The target was telomeric repeat-binding factor 2 from Lachnospiraceae, possibly a single domain of it.

Target sequence: MANLTNFIYCINAERIPAGDGKGESINAMGVLSALTPEFVPGTFSFSIIFSVLDVDVSSNNTIQIVFSKDGEEKGLIDSGNITIPPMPNENEIGLPDEYKGLNMSMDFRNVIFEAEGLYDTAVFFNGQLLGHNPIYVKGKR

Starting nanobody, numbered sequentially along the chain: EVQLVESGGGLVQAGESLRLSCAASGSISGIRAAGWYRQPPGKQREGVAAIVGKVRTYYAESVKGRFAISKANAKNTVYLQMNSLRPEDTAVYYCKVFLGRDSYWGQGTQVTVSS

All structures and changes in binding described here were predicted by computation, and none was measured.

## Step 1: position 34

Mutating A to W at position 34 left predicted binding essentially unchanged. In the binder's CDR1, A34 had only grazed target L129, and tryptophan found no lasting partner, although binder V55 gained contact with target E73. The starting design remained the parent sequence.

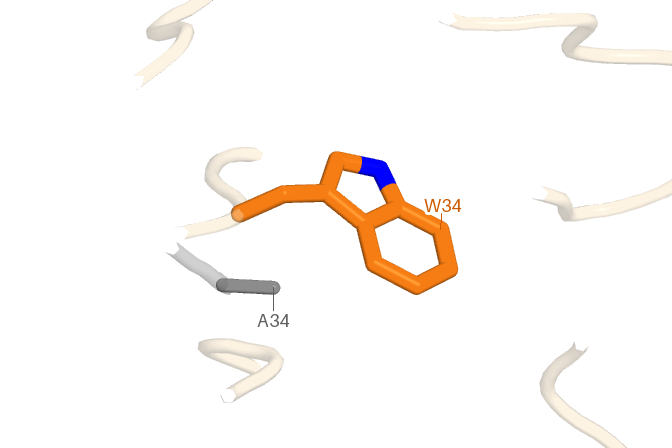
A to W at position 34, with the old side chain gray and the new one orange; target residues, blue in close-ups, are too distant to appear here. Each close-up shows one of several predicted models, with close polar atoms joined by dashes; some don't hold up in repeat predictions, and the text doesn't count them.

## Step 2: position 98

With F to L at position 98, predicted affinity fell, and the mutation was dropped. F98 in CDR3 had lain against target strand residues L129, L130, G131 and H132. The variant could not be placed reliably on the target, suggesting that the smaller leucine did not cover this stretch as a flat aromatic ring did.

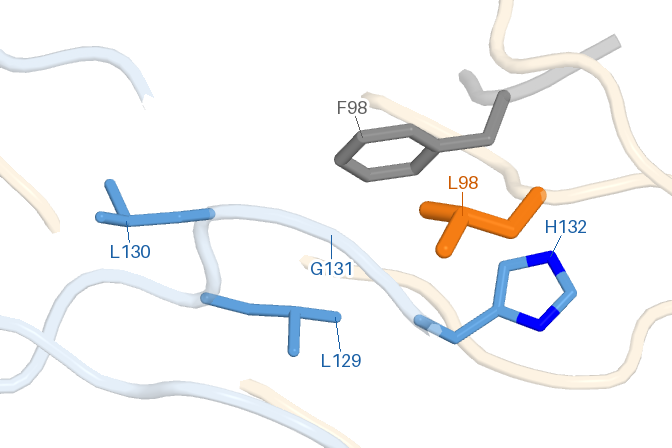
F to L at position 98, beside target L129, L130, G131 and H132.

## Step 3: positions 30 and 99

Combining G to I at position 30 with L to D at position 99 was expected to hurt binding. Neither original residue touched the target consistently, and the variant's placement was uncertain, so the contacts did not explain the loss. The parent sequence was kept.

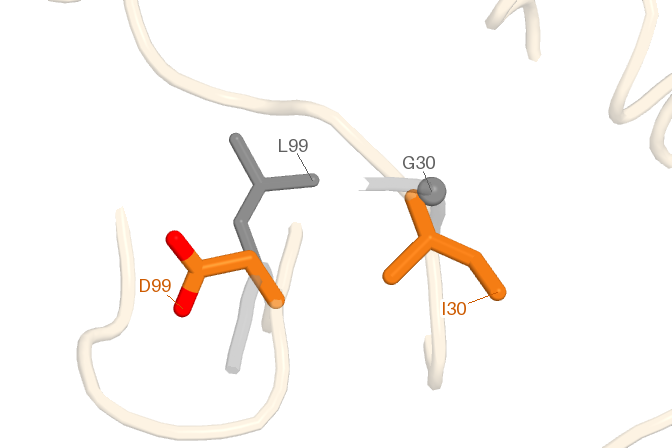
G to I at position 30 and L to D at position 99, overlaid on the parent's pose, with no target residue close enough to show.

## Step 4: positions 34, 54 and 56

Together, A to W at position 34, K to Y at position 54 and R to Y at position 56 reduced predicted binding and were discarded. In CDR2, K54 had touched target D70 and hydrogen-bonded to it through its own backbone. R56 had rested on target E73 and K74, with a hydrogen bond to the E73 backbone. Removing two positive charges beside this acidic loop may have been costly, but no dependable complex emerged and neither mutation was isolated.

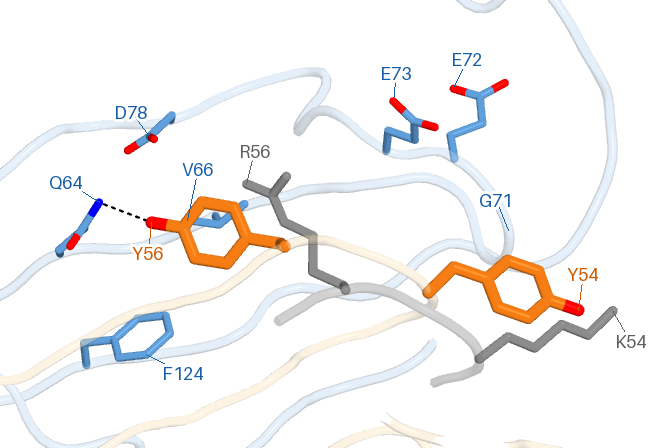
K to Y at position 54 and R to Y at position 56, near target residues including V66, G71, E72 and E73.

## Step 5: position 56

After R to G at position 56, predicted affinity rose. Glycine gave up arginine's contacts with target E73 and K74, but other binder residues gained: R32 formed a salt bridge with target D70, K54 met target G71, and V55 met target E73. Removing the long side chain may have let the binder's loops settle against the acidic loop. This variant became the parent sequence.

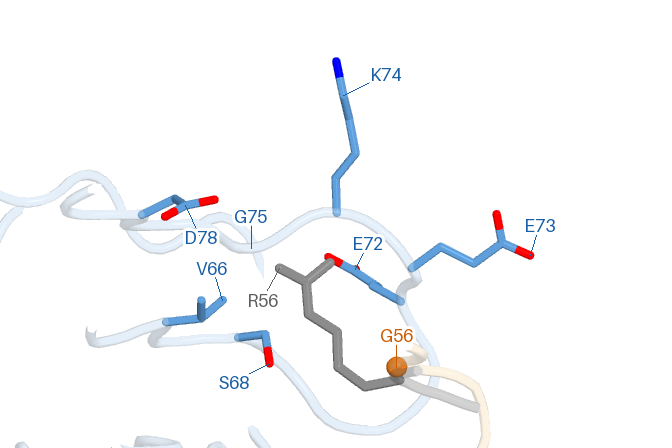
R to G at position 56, with nearby target residues including E72, E73, K74 and G75.

## Step 6: positions 98 and 99

F to G at position 98, paired with L to D at position 99, was predicted to diminish binding greatly. Glycine removed the ring covering target L129 through H132, and the binding mode became uncertain. Since binder L99 had no stable contact, the missing ring was the likelier cause, in line with step 2, although aspartate may have contributed. Neither mutation was retained.

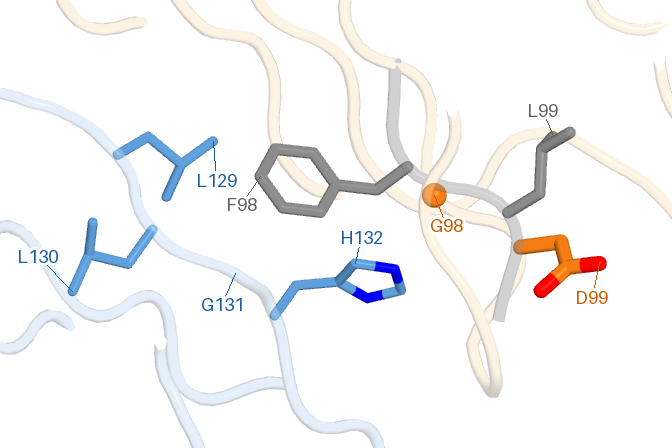
F to G at position 98 and L to D at position 99, with target L129 through H132.

## Step 7: positions 32, 53 and 101

With R to Y at position 32, G to S at position 53 and R to Y at position 101, predicted affinity fell sharply, and the set was rejected. Tyrosine could not preserve the salt bridge from R32 to target D70. Binder G53 had only brushed D70, and R101 had no regular partner. The lost charge pair was a plausible cause, but without a reliable complex the three effects could not be separated.

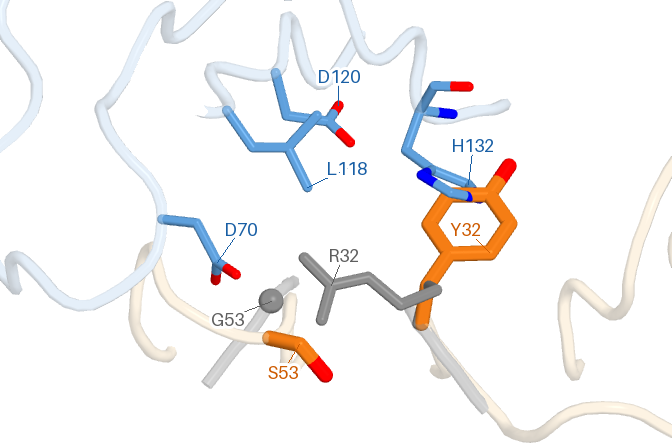
R to Y at position 32 and G to S at position 53, overlaid on the parent's pose near target D70, L118, D120 and H132.

## Step 8: position 52

V to I at position 52 greatly reduced predicted binding, so the parent sequence stood. V52 in CDR2 had sat against target D120 and L129, whereas the variant had no well-defined placement. The extra methylene may have been hard to accommodate in CDR2 as it was then arranged, though the contacts did not explain so large a loss.

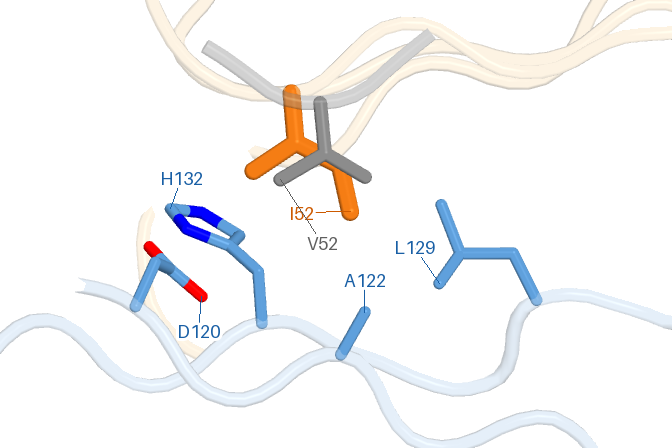
V to I at position 52, beside target D120, A122, L129 and H132.

## Step 9: position 32

On its own, R to I at position 32 was expected to hurt binding severely and was not kept. A branched hydrophobic side chain replaced the charged partner of target D70, and no trustworthy complex resulted. This suggested that the position preferred a polar residue near that carboxylate.

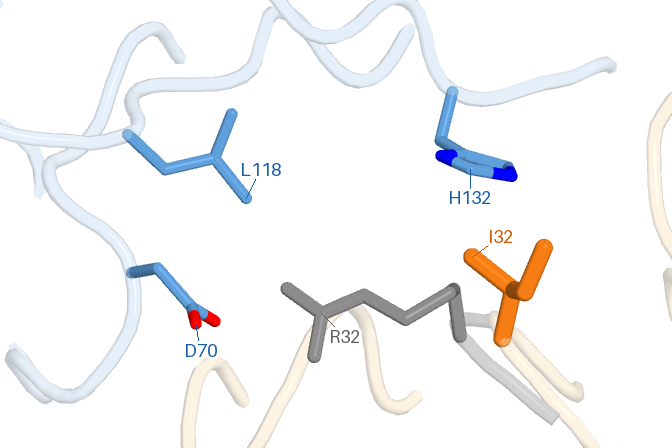
R to I at position 32, near target D70, L118 and H132.

## Step 10: positions 32, 98 and 100

R to L at position 32, F to H at position 98 and G to R at position 100 together made predicted affinity fall steeply. The set removed the salt bridge to target D70, put a more polar ring at the site facing target L129 through H132, and added bulk where G100 had skimmed H132. Any of these could have accounted for the variant's uncertain placement, and all were dropped.

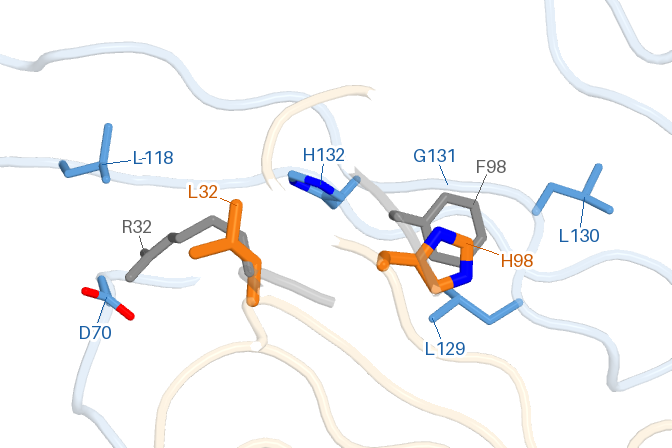
R to L at position 32 and F to H at position 98, with target D70, L118 and L129 through H132.

## Step 11: positions 33 and 58

A to I at position 33 with Y to K at position 58 was predicted to diminish binding strongly. Binder A33 had fitted against target H132, and Y58 against the hydrophobic target residues V66 and F124. Crowding at the first site or a charge at the second could explain the loss, but the new contacts could not be determined. The parent sequence was retained.

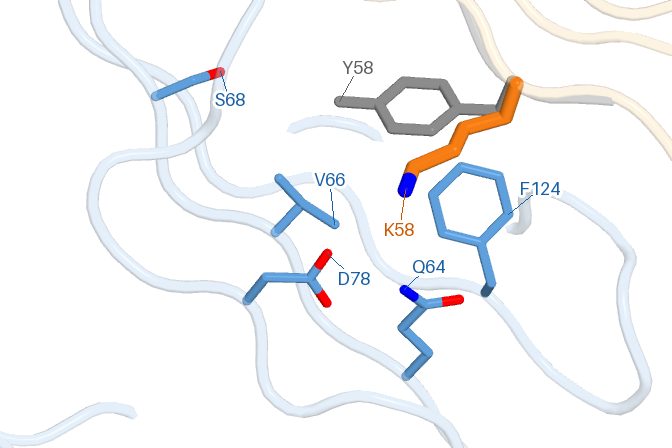
Y to K at position 58, overlaid on the parent's pose near target Q64, V66, S68, D78 and F124.

## Step 12: positions 52 and 56

V to I at position 52 combined with G to Y at position 56 improved predicted binding, and both entered the parent sequence. I52 kept valine's contacts with target D120 and L129 and also reached A122. Where glycine had lacked a partner, Y56 lay against target V66, E73 and K74, while binder Y58 lost contact with V66.

This variant differed from that of step 8 only by Y56, so tyrosine turned a large predicted loss into a gain. Its ring may have braced CDR2 in an arrangement that accommodated isoleucine.

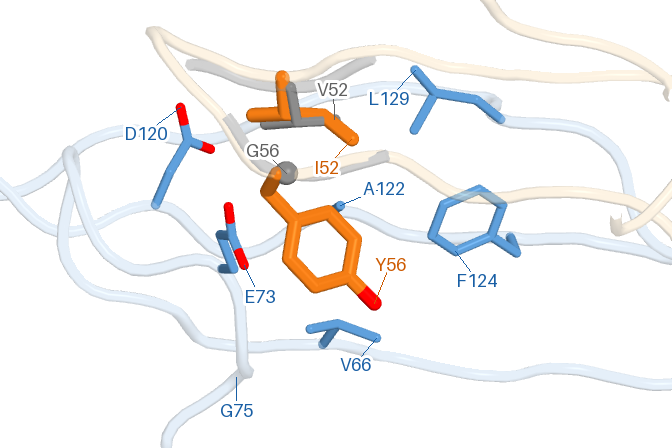
V to I at position 52 and G to Y at position 56, with target residues including V66, E73, D120, A122 and L129.

## Step 13: position 33

A to V at position 33 lowered predicted affinity and was not carried forward. Valine still touched target H132, but binder R32 lost its packing against H132, as did binder K54 against target D70. The larger side chain may have held these residues away from the surface.

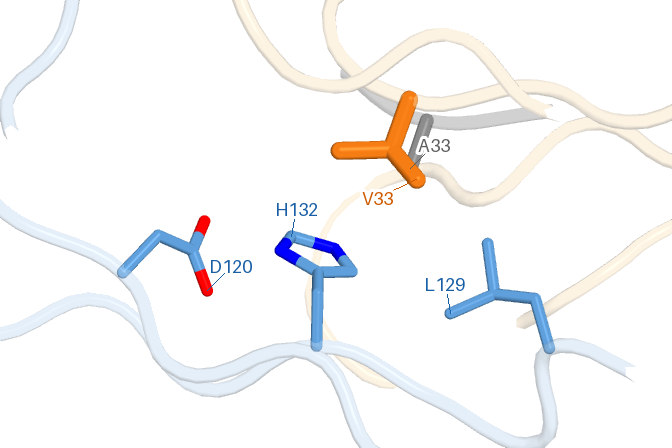
A to V at position 33, beside target D120, L129 and H132.

## Step 14: positions 32, 34 and 57

R to S at position 32, A to N at position 34 and T to R at position 57 were jointly predicted to boost binding, giving a new parent sequence. The new side chains made only marginal contact: S32 with target H132, which arginine had leaned on, N34 with target L129, and R57 with target E73. However, the unchanged binder residue I31 now packed against target D70, L118 and P134, while binder Y37 lost contact with target Q128. A shift in CDR1 that buried I31 probably helped, although no single mutation could be credited.

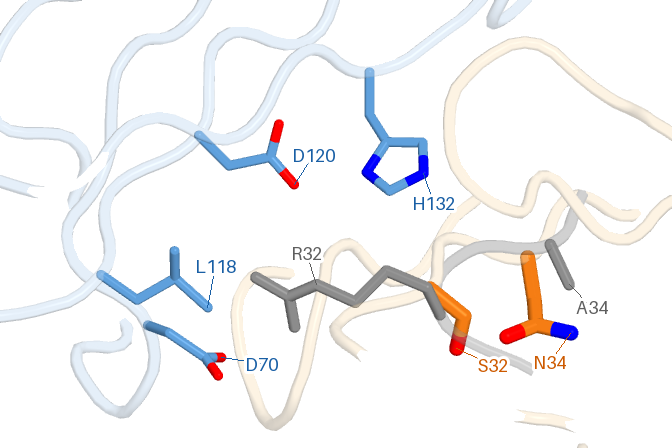
R to S at position 32 and A to N at position 34, near target D70, L118, D120 and H132.

## Step 15: positions 32, 52 and 57

With S to N at position 32, I to E at position 52 and R to S at position 57, predicted binding was greatly reduced, and the set was discarded. Binder S32 and R57 had made only glancing contacts, whereas I52 had nestled against target D120, A122 and L129. A carboxylate in that partly hydrophobic site, beside an aspartate, was the likeliest problem, though it was not tested alone and the complex was poorly defined.

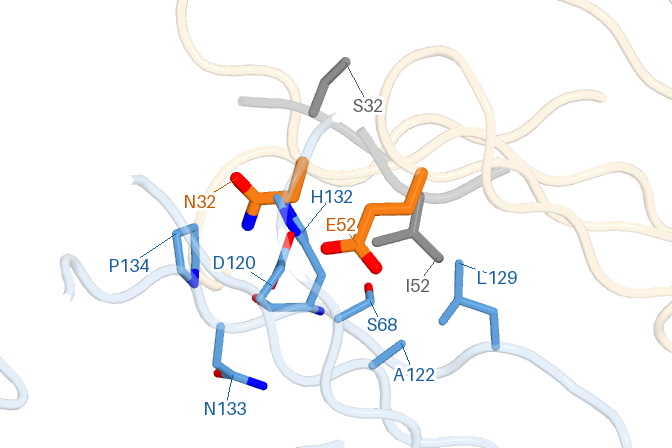
I to E at position 52 and S to N at position 32, overlaid on the parent's pose near target residues including D120, A122, L129 and H132.

## Final design and target preferences

The best design came from step 14, with predicted binding far better than at the start. It carried S32, N34, I52, Y56 and R57.

Final sequence: EVQLVESGGGLVQAGESLRLSCAASGSISGISANGWYRQPPGKQREGVAAIIGKVYRYYAESVKGRFAISKANAKNTVYLQMNSLRPEDTAVYYCKVFLGRDSYWGQGTQVTVSS

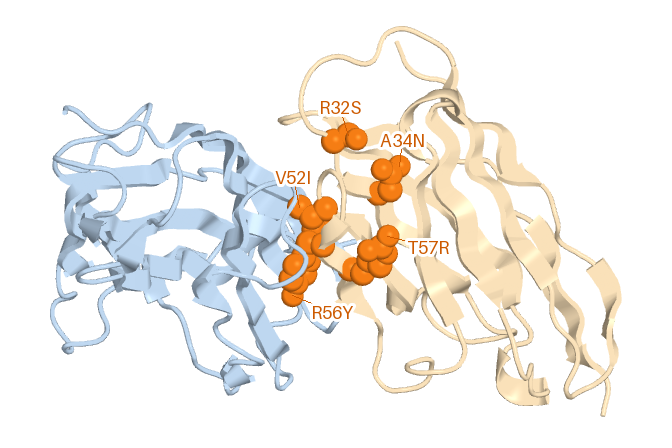
The final complex, with the target pale blue, the binder pale orange and side chains that differ from the start as orange spheres.

The predictions favored hydrophobic coverage of the target's strands: an aromatic F98 along target L129 through H132, a small A33 against target H132, and an aliphatic I31 reaching target L118 and P134. In CDR2, they favored I52 against target D120, A122 and L129 when accompanied by the aromatic Y56, which finally lay on target V66, K74 and G75. Binder K54 and V55 held the acidic target loop from D70 to E73, and binder A50 and Y58 covered target F124. Framework residues Y37, R45 and W105 added contacts but were never varied.

The predictions disfavored leucine in place of F98, valine in place of A33, isoleucine at position 32, and I52 alongside G56. Less certainly, because the evidence came from combined mutations, they also argued against charged side chains at binder positions 52 and 58.